Designing a minibinder for a Kribbella acetyltransferase

The target is a GNAT family N-acetyltransferase from Kribbella.

Target sequence: MTTPSTTPSTTPSTTPPTTPTVTLRPMTVTEFEAWKHRNAESFAAGMGPARGLGPEEAIEVAHREVDKLLPDGRDTDQHVIWTACDGDEPVGSLWITTKPRIPFVYGLEVDEQHRGKGYGRSIMLAGEEKCRRLGHRYLDLNVFGNNTTAINLYRSLGYTVTSQQMRKVL

Starting binder: SSERFAELLRRVSRDDISEEEYAASLDEMARLWENGELDDEQTAQFFNAARRFEAEYGENAAKSETLSLFLFFLYFFHPI

Predicted complex (target, then binder):
């Protein structure tokens, strides 16, 4: 009796989604207006409760804060706001300020229908290369401790903690 | 500007600082940061002071018109 051959031992090893190549381009006016609205809503959702504001007041504050940061909209100097594309398909956005000595990521977004496919990584790699070509040696960002998906992404890209605020419930 | 930052840091470290003086000091720190005048340690100190301000006054700052652009970056959302 010969041994059965057997099972190939492979479960199909679905690797994690590969890191697709994306390109970064300036936003169109239409993209910028939609993006600005989404950012104000996201900011208000986090900031409003933290500051004891109702939802309507939080939205109004959020819009004023974005307008102060971007007084010339998408043309504001030392703010670079990109649409990220896979080929011709927009998949997300990246907002970096170069005003400080070390450039700072203000926002990274993957469009909802494109999430979970490695685009967040691709966008950050593209943004890092843009900054590297401009001669920057560092890129900084801030992320809330409850955003474990973003924290895991940034750690996998080699970001390390420069400072940390911590809280204990007593 | 290193001396100026050190003075601002001392101000925000006082137990008796008013909300108004704290916000004004953070606004000035934010301008130093935007102008590229802070080193890495000073930048971390500025961000920590901004986080402390938000934690202390954010929930209670019902009419704080001095919440400035520098606090905005603490709330950026990273949907990925």
């Amino acid at each position: 009796m010969t041994t059965p051959s057997t099972t190939p031992s492979t479960t199909p090893s679905t690797t994690p989604p590969t890191t697709p190549t994306v390109t970064l381009r300036p936003m169109t006016v239409t993209e910028f207006e939609a993006w600005k609205h989404r950012n104000a809503e996201s900011f208000a959702a986090g900031m409003g409760p933290a500051r004891g504001l109702g939802p309507e007041e939080a939205i109004e504050v959020a819009h004023r804060e974005v307008d102060k940061l971007l007084p010339d909209g998408r043309d504001t100097d030392q703010h670079v706001i990109w649409t990220a594309c896979d080929g011709d398909e927009p998949v997300g956005s990246l907002w970096i300020t170069t005003k400080p000595r070390i450039p700072f990521v203000y926002g990274l977004e993957v469009d909802e229908q494109h999430r979970g496919k490695g685009y967040g990584r691709s966008i950050m790699l593209a943004g890092e290369e843009k900054c590297r070509r401009l001669g920057h040696r560092y890129l900084d960002l801030n992320v809330f401790g409850n955003n474990t998906t973003a924290i895991n992404l940034y750690r996998s890209l080699g970001y390390t903690v420069t400072s940390q605020q911590m809280r204990k419930v007593l | 500007s290193s001396e100026r930052f050190a003075e601002l840091l001392r101000r925000v470290s006082r137990d008796d600082i008013s909300e108004e003086e704290y916000a004004a000091s953070l606004d000035e720190m934010a301008r130093l940061w935007e102008n590229g005048e802070l080193d890495d340690e000073q930048t971390a100190q500025f961000f920590n002071a901004a986080r402390r301000f938000e934690a202390e006054y954010g929930e209670n700052a019902a009419k704080s018109e001095t919440l400035s652009l520098f606090l905005f970056f603490l709330y950026f959302f990273h949907p990925i």

Every structure and outcome here is a computed prediction, and none has been measured in the lab.

What do E34R in the binder's second helix and F73L in its fourth do? Result: The candidate is predicted to bind worse than the start. One change reverses a charge and the other removes an aromatic ring, but neither design has a reliable placement on the target, so contacts cannot say why.

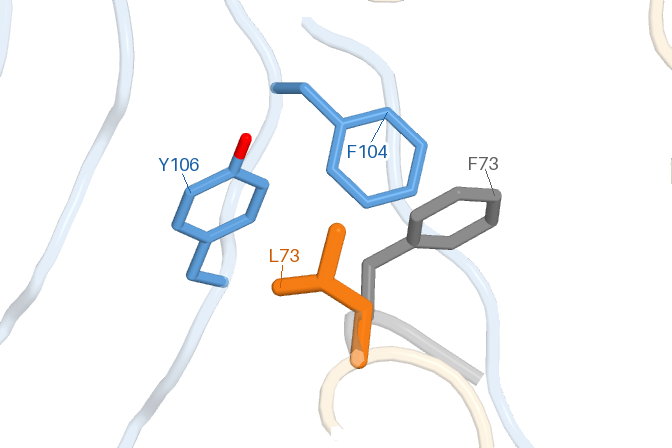
F73L near target Phe104 and Tyr106, with the old side chain gray, the new one orange and target residues blue. Here and below, any dashes link polar atoms that lie close in one sampled model; only those that persist from model to model count as bonds in the text.

How does the binder fare with G36D in a loop, R51G in the third helix and L69I in the fourth? Result: Computed binding stays about level. The candidate does settle into a pose, where binder Asp36 forms a salt bridge with target Arg101, Ile69 rests against target Phe43, Glu65 and Val66, and Gly51 grazes target Gln165. The start remains the best design so far.

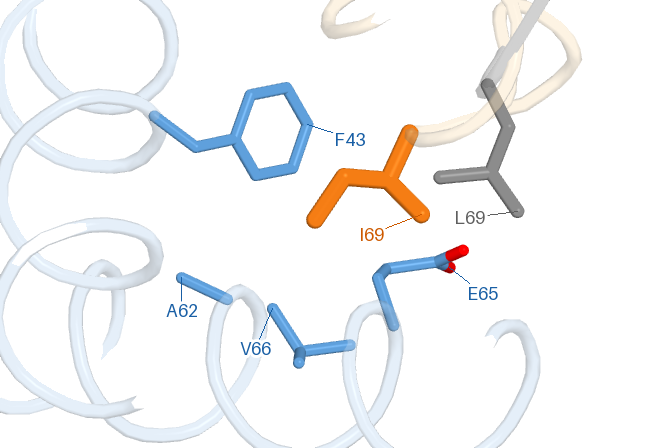
L69I near target Phe43, Glu65 and Val66, with the old binder overlaid on the new pose.

What about L38I in that same loop, F47Y in the third helix and F76I in the fourth? Result: The prediction hardly moves. Binder Tyr47 lies against target Phe104 and can use its added hydroxyl to hydrogen bond with target Asp140. The new isoleucines only brush target Arg101 and Phe144. These changes are dropped too.

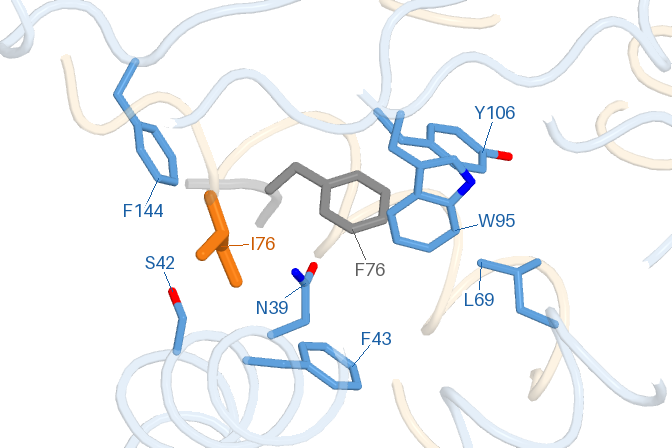
F76I among target Asn39, Phe43, Trp95, Tyr106 and Phe144.

What happens with the loop changes G36N and E59D, plus D40N in the third helix? Result: This candidate comes out behind in the prediction. It gains amides and shortens an acid, but has no dependable pose from which to read a cause.

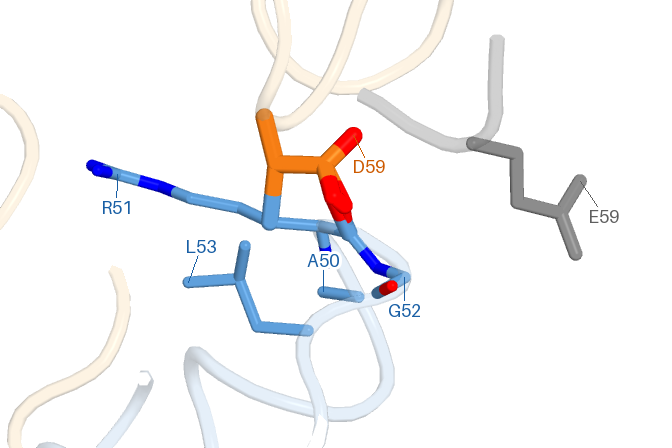
E59D near target Ala50, Arg51 and Leu53, with the old binder overlaid on the new pose.

How do N35V in the second helix, F72L in the fourth and F77L in the tail play out? Result: Computed binding goes down. Flat aromatic rings give way to leucines and a polar side chain turns greasy. The placement is still uncertain, leaving the loss unexplained.

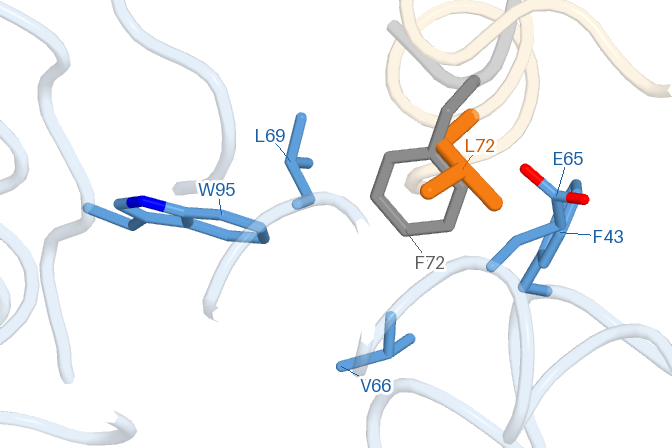
F72L near target Phe43, Val66, Leu69 and Trp95.

What follows from D40M in the third helix and I80E at the tail's tip? Result: The pair is predicted to destabilize the complex. An acid becomes hydrophobic and a hydrophobic residue becomes an acid, again with no trustworthy contacts to interpret.

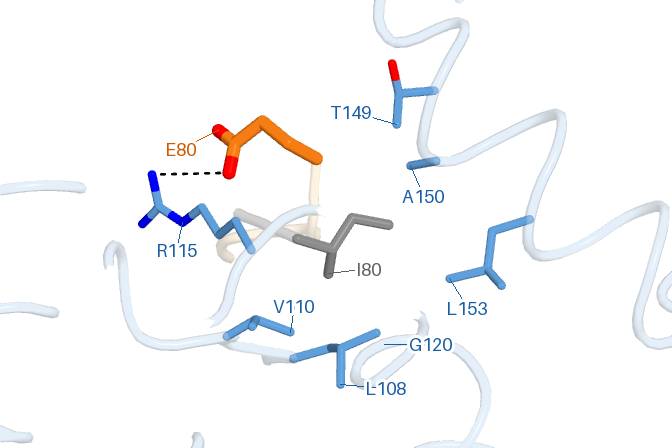
I80E near target Leu108, Val110, Arg115 and Leu153.

What do D39E, just before the third helix, and P79K in the tail do? Result: The candidate is predicted to bind better and becomes the best design so far. It has a defined pose, with binder Lys79 hydrogen bonding to target Ser42, lying against Glu109 and pairing backbone to backbone with Leu108 and Val110. Binder Glu39 only skims target Arg101. Proline lacks a backbone NH, so replacing it may let the tail join the target's strand, though the changes are not tested separately.

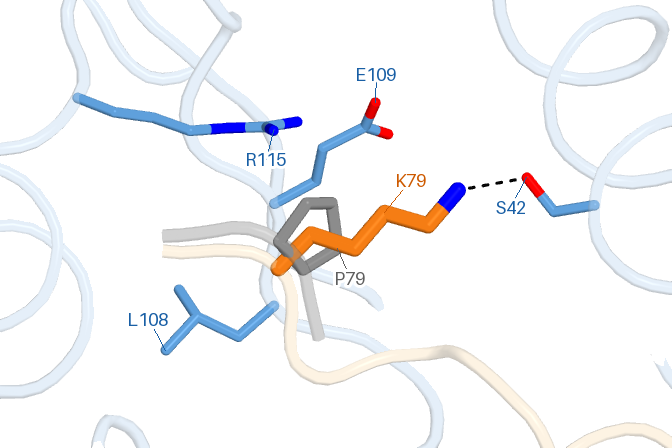
P79K beside target Ser42, Leu108, Glu109 and Arg115.

How does this design respond to W33F in the second helix and L38Q in the following loop? Result: It is predicted to bind more weakly. Beforehand, binder Trp33 packs against target Pro100, Phe104 and Tyr106, and the backbone of Leu38 hydrogen bonds to target Arg101. Afterward, the pose is uncertain again. A smaller ring may cover that patch poorly, or the glutamine may unsettle the loop.

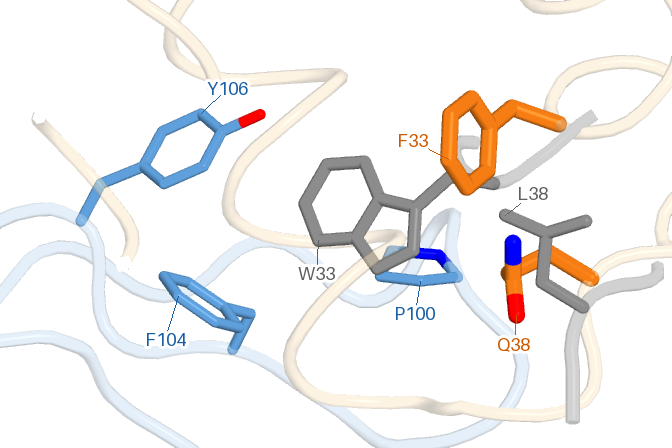
W33F and L38Q overlaid on the earlier design's pose, with target Pro100, Phe104 and Tyr106.

What about L74Y in the fourth helix with F77S in the tail? Result: Computed binding is essentially unchanged, and neither change is kept. Binder Tyr74 contacts target Phe144, as the leucine does. Ser77 gives up the phenylalanine's packing on target Trp95, Tyr106 and Gly107 and just reaches Leu108, while binder Phe76 picks up Tyr106. That compensation may be why the ring at 77 seems dispensable.

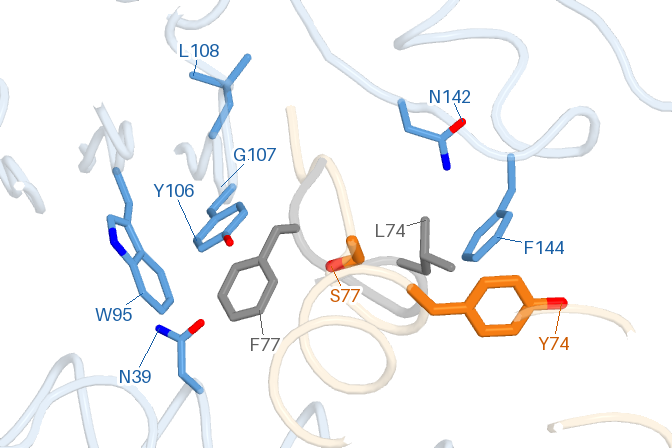
F77S and L74Y with target Trp95, Tyr106, Leu108 and Phe144.

What happens with F73L and Y75F in the fourth helix and F77N in the tail? Result: The trio is predicted to stabilize the complex, making this the best design so far. Binder Asn77 trades aromatic packing for hydrogen bonds to target Asn39 and the Tyr106 backbone, and its own backbone pairs with Leu108. Binder Leu73 keeps target Tyr106 and exchanges Phe104 for Trp95, while Phe75 moves from target Gly46 to Asn142 and Phe144. An amide plausibly suits the exposed strand edge, with leucine taking over the nearby packing. F73L also appears in the first candidate, which falls behind, so context may matter.

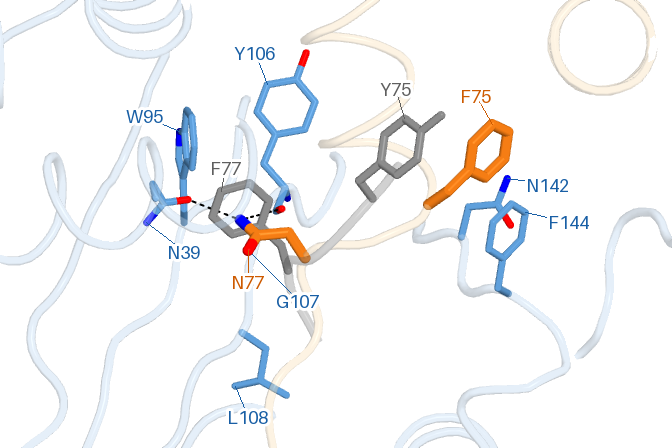
F77N and Y75F with target Asn39, Tyr106, Leu108, Asn142 and Phe144.

How do S68F and F72V, both in the fourth helix, fare? Result: Computed binding drops. Binder Phe68 still touches target Phe43 but cannot make the serine's hydrogen bond to target Arg51. Val72 has no stable contact, whereas Phe72 packs against target Ser42 and Phe43. Binder Leu69 and Asn77 lose contacts too. Valine may be too short here, or the ring at 68 too bulky.

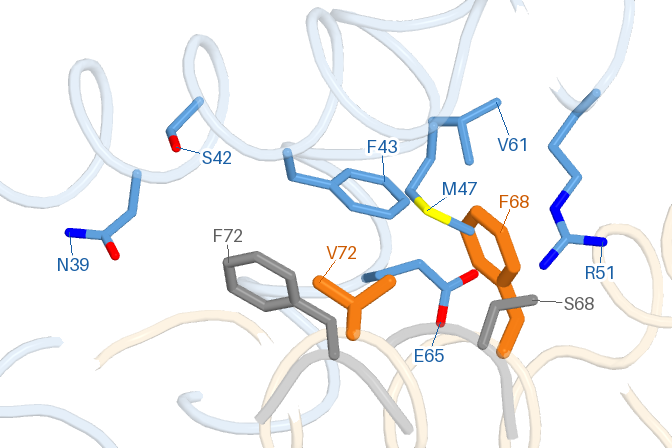
S68F and F72V near target Ser42, Phe43 and Arg51.

What do L69F, L73F and F75Y do to the same helix? Result: Together they are predicted to bind worse. Binder Phe69 keeps target Leu69 and forms a backbone hydrogen bond to Glu65, but loses the leucine's packing on Phe43 and Val66. Binder Phe73 swaps target Trp95 for Phe104, and Tyr75 leaves target Asn142 and Phe144 for Phe43, Gly46 and Met47. The larger side chains appear to seat the helix differently.

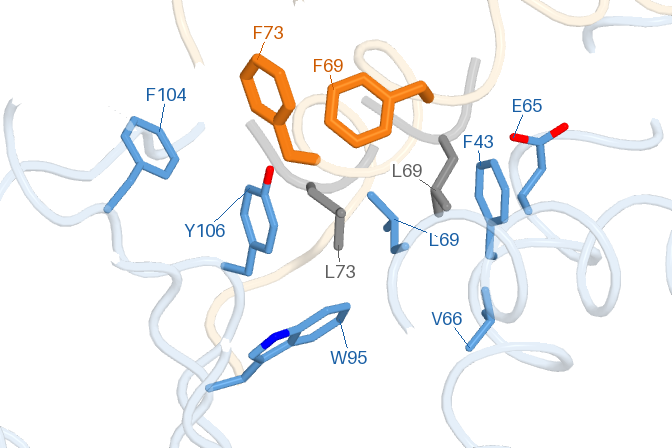
L69F and L73F among target Phe43, Val66, Trp95, Phe104 and Tyr106.

What comes of A62E in the loop before the fourth helix and S68A within it? Result: The candidate is predicted to bind far more tightly and takes over as the best design so far. Binder Glu62 makes no lasting contact, and the backbone hydrogen bond to target Arg51 passes from position 62 to binder Lys63. Ala68 stays on target Phe43 without the serine's hydrogen bond. Binder Glu65 gains packing on target Val61 and a salt bridge to Arg64. Small, helix-favoring alanine may help this end settle, but neither change can claim the gain alone.

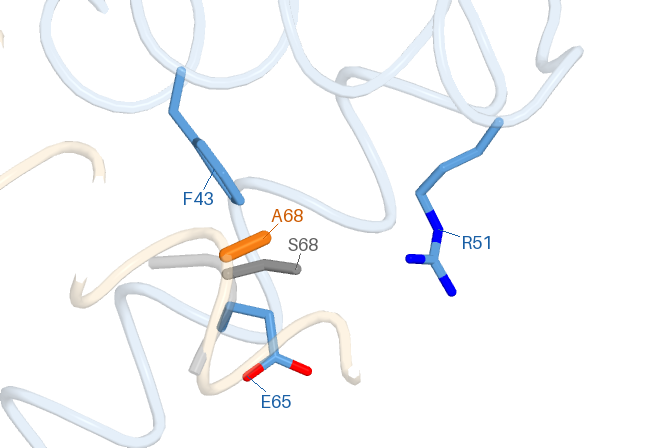
S68A beside target Phe43, Arg51 and Glu65.

How does the binder take F47N in the third helix, L73F in the fourth and N77G in the tail? Result: It comes out far behind in the prediction, and the pose shifts. Binder Asn47 loses the ring's contact with target Phe104 and only grazes Asn142. Phe73 leaves target Trp95 and Tyr106 for Phe43. Gly77 keeps the backbone pairing with target Leu108 but loses the bonds to Asn39 and Tyr106. Disturbing several anchors at once probably explains the large loss.

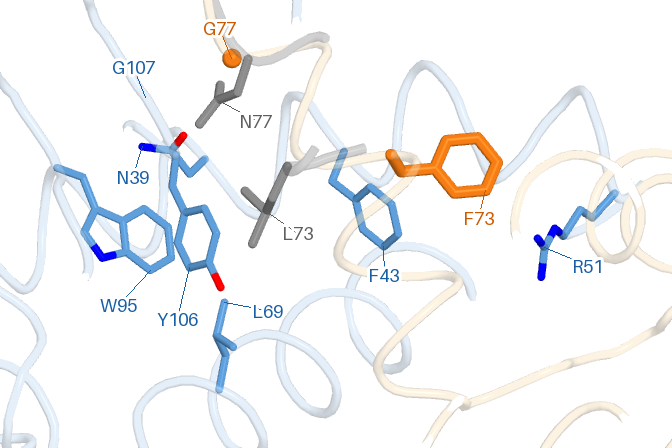
N77G and L73F with target Asn39, Phe43, Trp95 and Tyr106.

What about E34D in the second helix with L38Q in the following loop? Result: Computed binding falls sharply. The shorter binder Asp34 trades the glutamate's hydrogen bond to target Tyr106 for a salt bridge with Lys99. Gln38 loses the leucine's backbone hydrogen bond to target Arg101. Both candidates carrying L38Q fall behind, hinting that the loop needs a hydrophobic residue for its shape, though the change is never isolated.

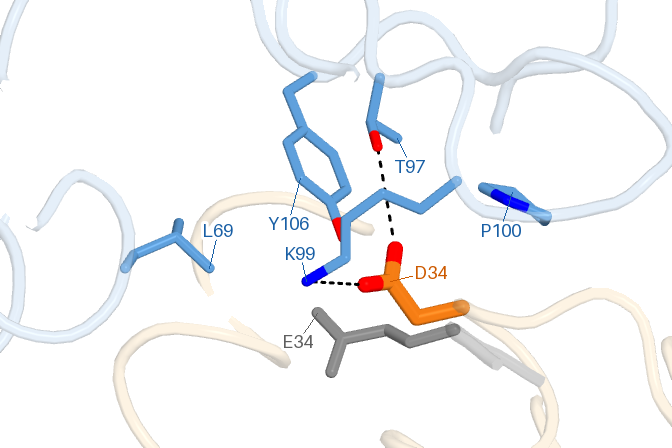
E34D near target Lys99, Pro100 and Tyr106.

The best design overall carries D39E, A62E, S68A, F73L, Y75F, F77N and P79K. It is predicted to bind far better than the start, with a confidently modelled interface.

Final binder: SSERFAELLRRVSRDDISEEEYAASLDEMARLWENGELEDEQTAQFFNAARRFEAEYGENAEKSETLALFLFLLFFNHKI

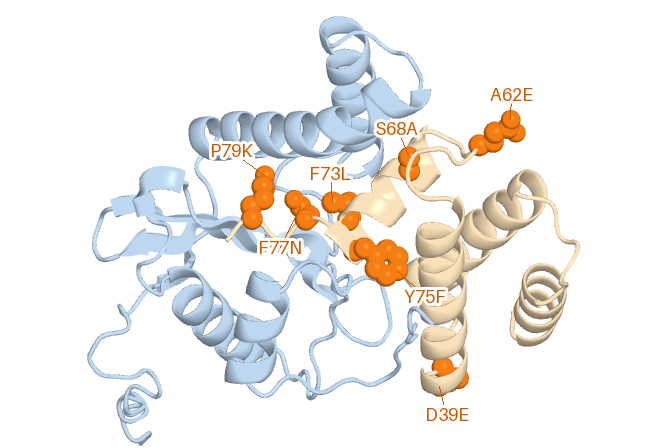
The final complex, with the target pale blue, the binder pale orange and side chains that differ from the start as orange spheres.

The predictions favor a binder whose tail pairs with the target's strand at Leu108 and Val110. In that tail, Asn77 offers hydrogen bonds, His78 reaches target Tyr154, Lys79 forms a salt bridge with target Glu109, and hydrophobic Ile80 nestles against target Leu108, Val110 and Leu153.

Along the fourth helix, they favor a small Ala68, aliphatic Leu69 and aromatic Phe72 against target Phe43, Leu73 against Trp95 and Tyr106, and Phe75 and Phe76 against Phe144. Binder Trp33 and Phe47 cover target Phe104, and Glu34 reaches Tyr106. Acids supply the charge pairing: binder Glu39 and Asp40 meet target Arg101, and binder Glu65 meets target Arg51 and Arg64.

The predictions lean against extra bulk at binder positions 68, 69 and 73, smaller side chains at 33, 47 and 72, arginine or aspartate at 34, glutamine at 38, glycine at 77, proline at 79 and an acid at 80. Since every change comes with others, these preferences are inferred from combinations.